# Designing a minibinder against the methionine-rich loops of a FixH family protein

The target is a FixH family protein from Methylobacterium, possibly one domain of it. The site is made of loops, and its chemical problem is a mixed surface. Several methionines offer greasy, flexible side chains, small residues such as Gly65 and Ala68 sit between them, and polar features lie close by: His64, Glu93 and exposed stretches of backbone. A binder has to cover the methionines with well-fitted nonpolar groups and still give the polar features suitable partners. Nothing here was tested at the bench; the structures and every effect on binding are a model's predictions.

Target sequence: MGTGVALASSFSRGSSDPYAFELVEREVKQGYGTTILVRLVDERTGKVVPDAVLFISRIDMSPHGMAAMTAPLELQADTMPGYYRFETDLSMEGAWALTLAAKIPGHPNPIQRRLVLQAVP

Starting minibinder, 63 residues: NFYLENNRDYPREDVEAHLDFLRTETPGILASLDRMPPARQIHLFRRLLEAFLVERRAQGAAQ

This is the structural model for those sequences.
Amino acid sequence: MGTGVALASSFSRGSSDPYAFELVEREVKQGYGTTILVRLVDERTGKVVPDAVLFISRIDMSPHGMAAMTAPLELQADTMPGYYRFETDLSMEGAWALTLAAKIPGHPNPIQRRLVLQAVP
Amino acid sequence: NFYLENNRDYPREDVEAHLDFLRTETPGILASLDRMPPARQIHLFRRLLEAFLVERRAQGAAQ
Repeated sequence: MGTGVALASSFSRGSSDPYAFELVEREVKQGYGTTILVRLVDERTGKVVPDAVLFISRIDMSPHGMAAMTAPLELQADTMPGYYRFETDLSMEGAWALTLAAKIPGHPNPIQRRLVLQAVP
Repeated sequence: NFYLENNRDYPREDVEAHLDFLRTETPGILASLDRMPPARQIHLFRRLLEAFLVERRAQGAAQ
């Protein structure tokens, strides 16, 4: 990864490549020890991408204009290829944005995607 | 007001702006805070206030 400007130009920007992260459930429980499950899919084939390496994961309350309100994310080792299970502590109910970046073998640039999920009581 | 009394180290107008924001734009968050014990209300309100003020400064600088 390069400097700030170079970083922006290094990431794949969306609809021109076929990769999407998908939330398995878009609503999760507000509280400690909440699980978030995500999978990476090649939209042209419908198949899971089994060998990507995540290198950025962040969750915050930017959907409510409070992006500095973050929560811990801990990626768990016990998932199937192409699935990513996080343990988190979502202290507030409401919308949270999950930002993920991954390197896919054979793809020239890393991908970055943003997903919005709901923390419910 | 409980949040005003417990955040006197911030300008009153900033705390009031945040309360207005929570009440009008994110009433579910305010309702969730109201269900918590007072010590947790103070702690989380403060984290949300800081995030709110960071966002406002960023928006002002972009304009």

In the starting design, helices 3 and 4 of the binder supply most of the modelled interface. On helix 3, Ile29 rests against target Met61, His64 and Met92, Leu33 covers Met92, and Arg35 forms a salt bridge with Glu93. On helix 4, Leu44 meets Ser91 and Met92, Leu48 sits among Met66, Met69 and Met92, and Ala51 lies close to Met66, Ala68 and Met69. Arg47 lies along Met69 and hydrogen-bonds to the backbone of Thr70. This design is the first baseline.

1. Round 1 makes the substitution Leu33Met on helix 3 of the binder. Predicted binding is much weaker, and the baseline stands. Leu33 lies against target Met92 in the baseline, while the variant gets no reliable modelled placement, so its own contacts cannot be read. Methionine is also nonpolar, so polarity is not the issue; a likely reason is that its longer, more flexible chain fits less well here than the compact leucine.

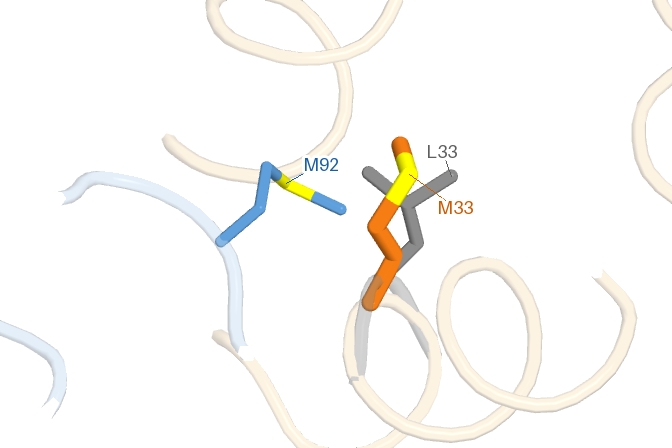
Binder Leu33Met beside target Met92, with the old side chain in gray, the new one in orange and the target's residues in blue. In every panel, a dashed line is a polar contact in that particular model; some don't hold up in repeat predictions, and the text doesn't count them.

2. Round 2 combines Gly28Lys, at the start of helix 3, with Leu48Phe, in the middle of helix 4. Together they leave predicted binding much weaker, so neither is carried forward. Gly28 only grazes target Glu93, whereas Leu48 nestles among Met66, Met69 and Met92. The model does not settle on a pose for the pair. The bulkier, flat ring of phenylalanine may not fit the space leucine fills, but the two changes are not separated, and the lysine could share the blame.

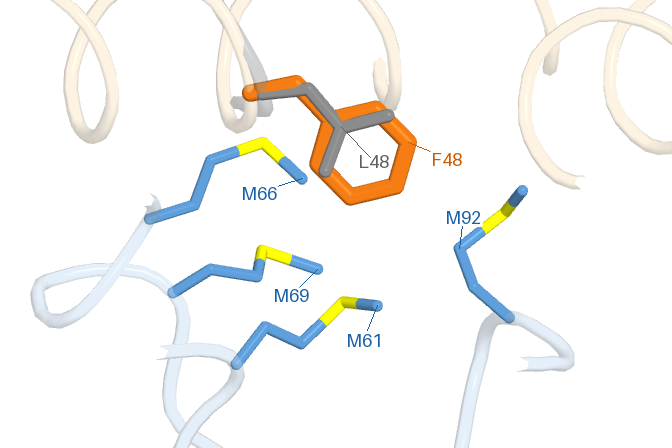
Binder Leu48Phe near target Met61, Met66, Met69 and Met92.

3. Round 3 pairs Ile29Met on helix 3 with Glu55Gln toward the far end of helix 4. Predicted binding is weaker, and the baseline is kept. The contacts hardly explain this: Met29 still touches target Met61, His64 and Met92 and even adds Met66, while Gln55 stays against Gly65 as Glu55 did. One possible cost is the extra flexibility of methionine compared with isoleucine, though the result belongs to the pair.

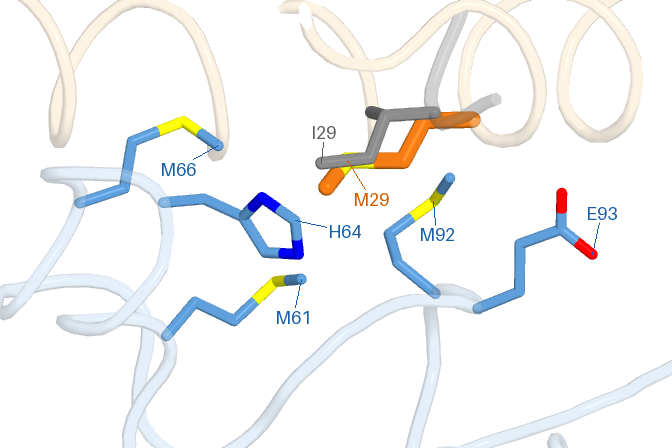
Binder Ile29Met near target Met61, His64, Met66, Met92 and Glu93.

4. Round 4 brings two lysines to helix 3, Ile29Lys and Arg35Lys. Predicted binding is much weaker, and both are dropped. In the baseline, Ile29 covers Met61, His64 and Met92 of the target, and Arg35 holds a salt bridge with Glu93. No trustworthy pose emerges for the variant. Since Arg35Lys keeps the positive charge, the likelier source of trouble is a charged group replacing a nonpolar one at position 29, but the pair cannot prove it.

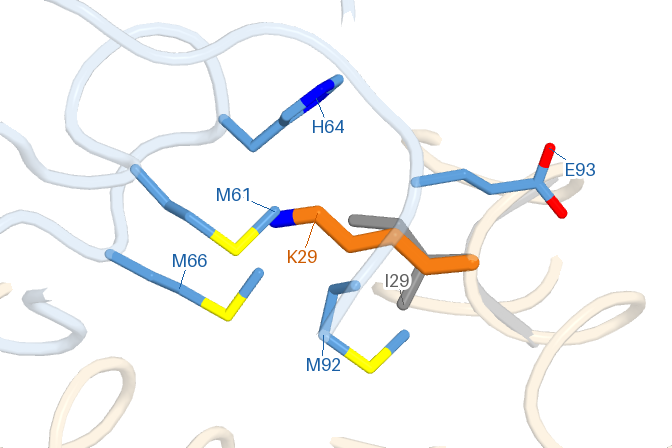
Binder Ile29Lys, laid onto the earlier design's pose, near target Met61, His64, Met66, Met92 and Glu93.

5. Round 5 is a single substitution, Leu44Val, on the first half of helix 4. It makes predicted binding weaker, and the baseline keeps its leucine. Leu44 reaches target Ser91 and Met92. The model is unsure where the valine variant sits, so no replacement contacts can be described. Valine is just as nonpolar but shorter, which suggests that the side chain's reach matters at this spot.

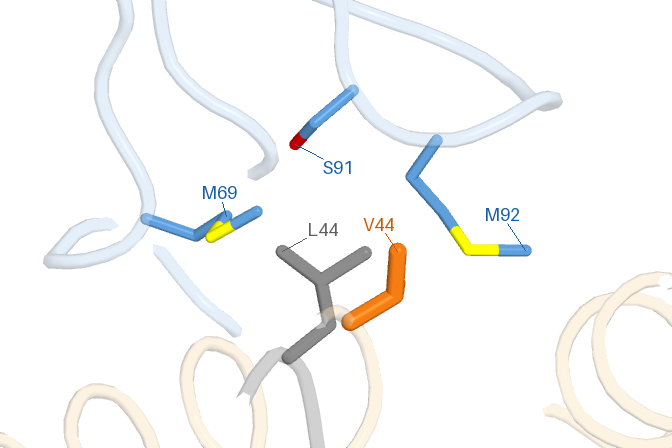
Binder Leu44Val near target Met69, Ser91 and Met92.

6. Round 6 returns to the same position with Leu44Ser. Predicted binding is much weaker, a larger drop than with valine, and the change is not kept. The contacts at stake are again those with target Ser91 and Met92, and again the variant's pose is too uncertain to read. Serine is both smaller and polar, so it probably gives up most of the nonpolar cover over Met92. Together, the two variants point to a need for a sizeable greasy group at position 44.

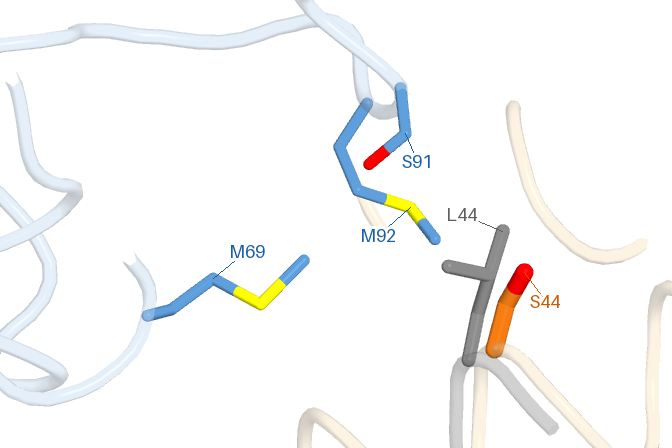
Binder Leu44Ser near target Met69, Ser91 and Met92.

7. Round 7 places Leu48Val in the middle of helix 4. Predicted binding is much weaker, and the baseline is unchanged. Leu48 touches three target methionines at once, Met66, Met69 and Met92. With valine the model cannot place the complex with confidence. The substitution keeps the nonpolar character and removes only a little bulk, so the probable lesson is that this central position depends on size as well as greasiness.

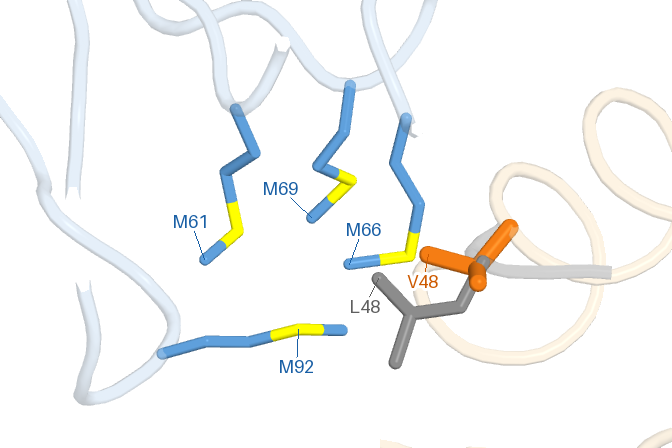
Binder Leu48Val near target Met61, Met66, Met69 and Met92.

8. Round 8 tests a larger side chain one helical turn further on, Ala51Met. Predicted binding is much weaker, and alanine remains in the baseline. Ala51 sits snugly against target Met66, Ala68 and Met69. The variant has no dependable pose. Methionine suits a greasy surface in general, but where an alanine already makes close contact there is probably little room for a long side chain.

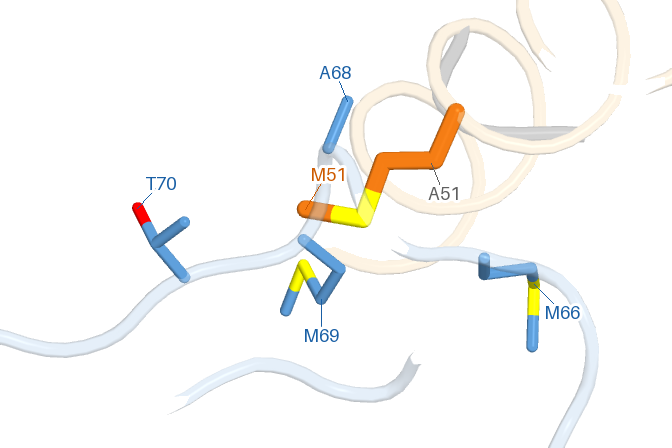
Binder Ala51Met, laid onto the earlier design's pose, near target Met66, Ala68, Met69 and Thr70.

9. Round 9 joins Pro37Gly, in the loop between helices 3 and 4, to Gln41Arg, near the start of helix 4. Predicted binding is stronger, and both substitutions enter the baseline. Neither position has a lasting contact with the target, before or after, so the interface offers no explanation. The gain may come through the binder's own shape or its overall charge, but that is a guess, and the pair does not show which change matters.

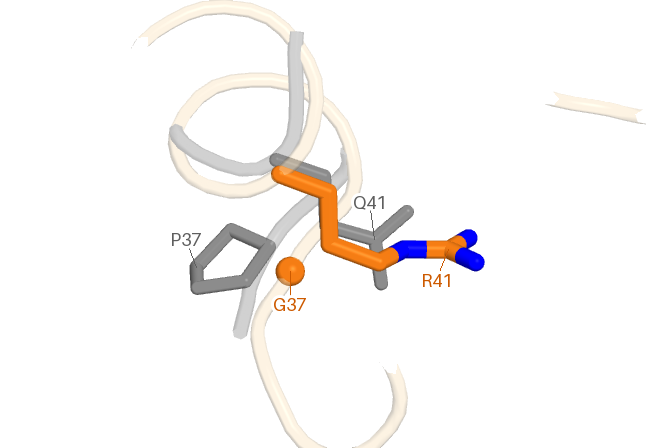
Binder Pro37Gly and Gln41Arg, with no target residue close enough to be drawn.

10. Round 10, built on that new baseline, shortens the central leucine further with Leu48Ala. Predicted binding is much weaker, and the substitution is discarded. Leu48 still spans target Met66, Met69 and Met92, and the alanine variant yields no pose worth interpreting. Alanine is nonpolar but much smaller, so it likely leaves the space between these methionines poorly filled, in keeping with the valine result.

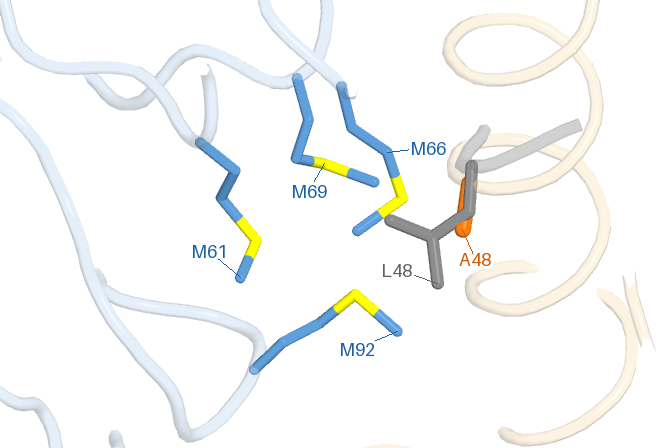
Binder Leu48Ala near target Met61, Met66, Met69 and Met92.

11. Round 11 moves to helix 2 with His18Phe. Predicted binding is much stronger, and Phe18 joins the baseline. His18 has only a marginal contact with target Met66; Phe18 lies firmly against it. Because this is a single substitution, the effect can be assigned to it. The inferred reason is simple: a large, nonpolar aromatic ring suits a methionine side chain better than the more polar histidine does.

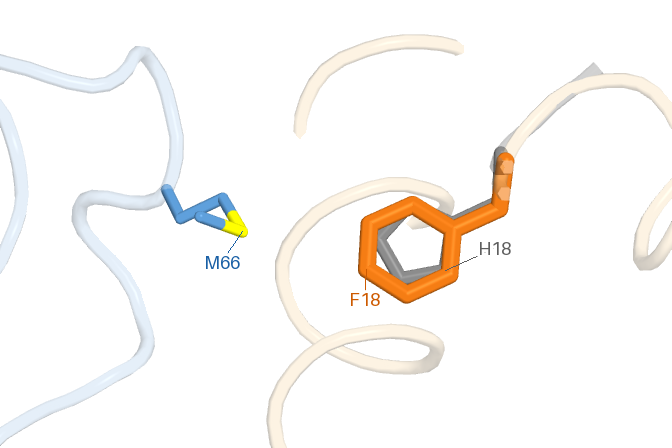
Binder His18Phe beside target Met66.

12. Round 12 alters two arginines of helix 4, Arg40Gln and Arg47Thr. Predicted binding is much weaker, and the baseline keeps both arginines. Arg40 has only light contact with target Gln30, Tyr32 and Ser91, while Arg47 lies along Met69 and hydrogen-bonds to the backbone of Thr70. The variant's pose is unreliable. Threonine is much shorter than arginine and uncharged, so losing the reach of Arg47 is a plausible cause, though Arg40Gln may contribute.

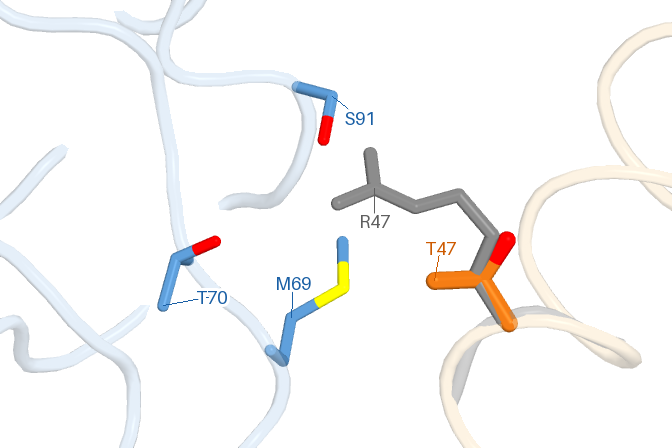
Binder Arg47Thr, laid onto the earlier design's pose, near target Met69, Thr70 and Ser91.

13. Round 13 substitutes Thr26Asn in the loop just before helix 3. Predicted binding is stronger, and Asn26 is carried forward. Thr26 merely rests against target His64. Asn26 keeps that contact and adds hydrogen bonds to both the side chain and the backbone of His64. Elsewhere, binder Phe21 now meets Met66 and Val54 meets Ala68. The amide of asparagine probably suits this polar spot better than threonine's hydroxyl, and the added nonpolar contacts may help too.

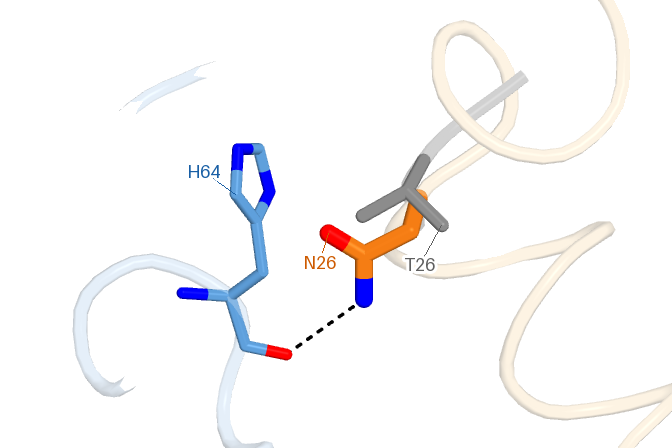
Binder Thr26Asn beside target His64.

14. Round 14 changes two neighbouring parts of helix 4, Arg47Lys and Phe52Tyr. Predicted binding is about the same, so the baseline is left as it is. Lys47 still lies along target Met69 but loses the hydrogen bond to the backbone of Thr70. Tyr52, like Phe52, only skims Met66. A long, positively charged chain at position 47 seems to be enough here, although a small loss from one change could be hidden by a small gain from the other.

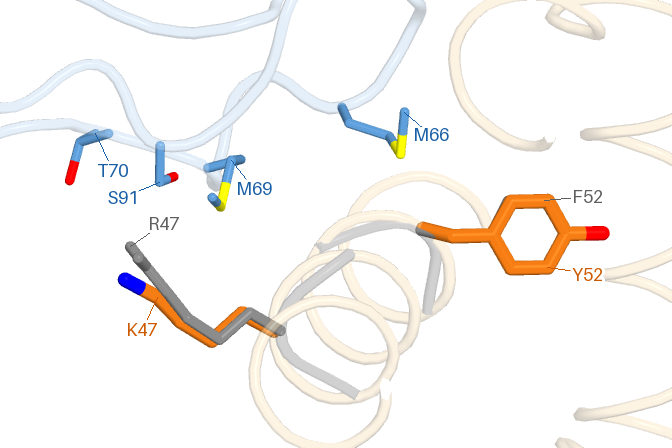
Binder Arg47Lys and Phe52Tyr near target Met66, Met69, Thr70 and Ser91.

15. Round 15 puts an aromatic residue at the centre of helix 4 with Leu48Tyr. Predicted binding is much weaker, and leucine stays. The contacts at risk are those with target Met66, Met69 and Met92, and the model finds no firm placement for the variant. Tyrosine is larger than leucine and carries a polar hydroxyl, so it is likely a poor fit for a space already well filled by leucine.

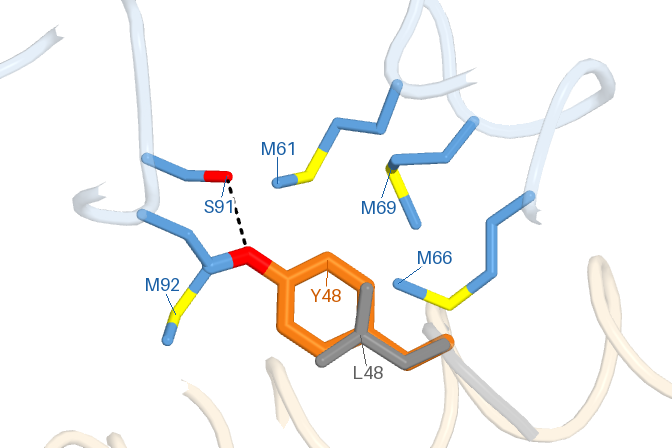
Binder Leu48Tyr near target Met61, Met66, Met69, Ser91 and Met92.

16. Round 16 trims a side chain near the edge of the interface, Glu55Ala. Predicted binding is essentially unchanged, and the baseline keeps Glu55. The glutamate lies against target Gly65, whereas the alanine has only a faint contact there. Glu55 has no charged or hydrogen-bonding partner on the target in the model, which probably explains why removing its charge and length costs so little.

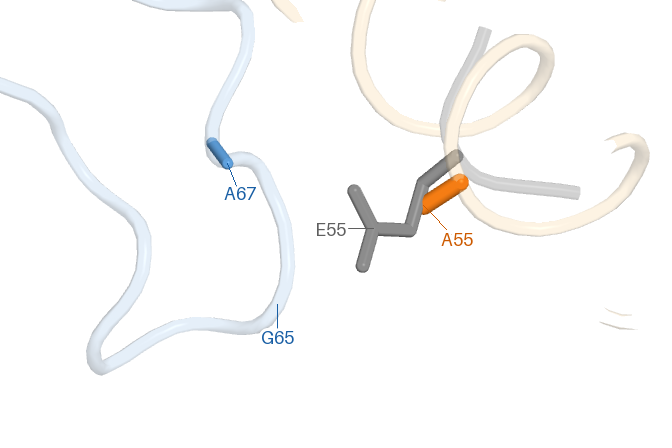
Binder Glu55Ala near target Gly65 and Ala67.

17. Round 17 alters helix 3 at two places, Leu33Ile and Arg35His. Predicted binding is weaker, and neither is adopted. Ile33 keeps its contact with target Met92, but His35 has no lasting contact, so the salt bridge between Arg35 and Glu93 is gone. Binder Met36 also loses its hold on Met92. Loss of the charge pairing is a reasonable explanation, since histidine is shorter and often uncharged, but the change at position 33 is not ruled out.

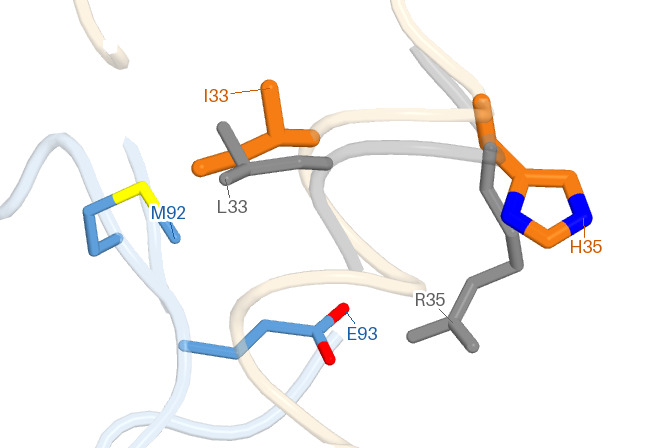
Binder Leu33Ile and Arg35His near target Met92 and Glu93.

18. Round 18 pairs Phe21Met on helix 2 with Val54Trp on helix 4. Predicted binding is weaker, and the baseline holds. Phe21 sits against target Met66, while Met21 makes only slight contact with Met66 and His64. Trp54 still touches Ala68, as Val54 does. Two other binder contacts disappear, Ile29 with Met92 and Glu55 with Gly65. Losing the aromatic ring at position 21 may matter, but the bulky tryptophan may equally have disturbed its surroundings.

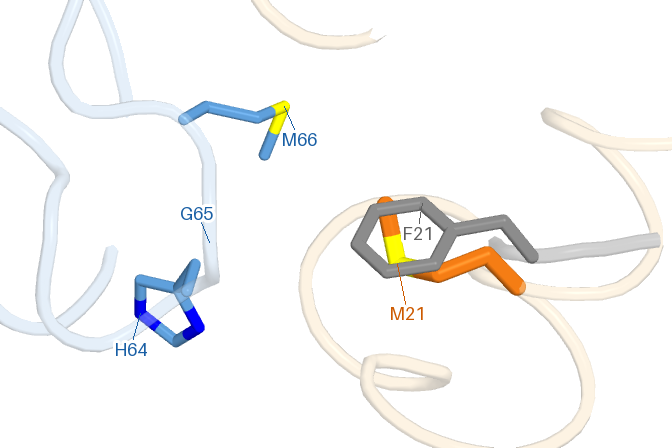
Binder Phe21Met near target His64, Gly65 and Met66.

The best design overall is therefore the baseline from round 13, which carries Pro37Gly, Gln41Arg, His18Phe and Thr26Asn. Its predicted binding is much stronger than that of the starting design, and its modelled interface is confident.

Final minibinder: NFYLENNRDYPREDVEAFLDFLRTENPGILASLDRMGPARRIHLFRRLLEAFLVERRAQGAAQ

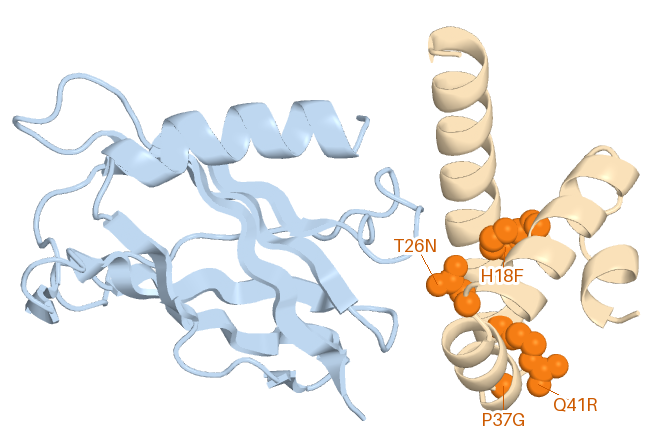
The whole final complex, with the target in pale blue, the binder in pale orange and the side chains that differ from the start as orange spheres.

What this target wants from a binder, as far as the predictions go, is a closely fitted nonpolar core with a few polar contacts around it. The clearest demand is at position 48, where leucine meets Met66, Met69 and Met92. Valine, alanine and tyrosine are each much weaker in prediction, and phenylalanine fares no better in a pair, so both smaller and larger side chains are best avoided. Position 44 favors leucine over valine, and over serine by more. Position 51 favors a small residue: alanine fits, methionine does not. Position 33 favors leucine over methionine; isoleucine was seen only in a pair.

Met66 also rewards an aromatic partner from helix 2. Phe18 is the best-supported gain, and Phe21 probably helps, though its replacement was never tested alone. At position 29, isoleucine is the safest choice, with lysine looking riskier than methionine, but both came with other changes.

Among the polar contacts, Asn26 suits His64. Arg35 pairs with Glu93, and the predictions favor keeping it, again without an isolated test. Position 47 appears to want a long, positively charged side chain: lysine passes in a pair, while threonine appears in a pair that does badly. Position 55 is tolerant, since alanine does about as well as glutamate, which makes it a reasonable place for changes made for other reasons. The benefit of Gly37 and Arg41 remains unexplained, so they are best kept together until each is examined alone.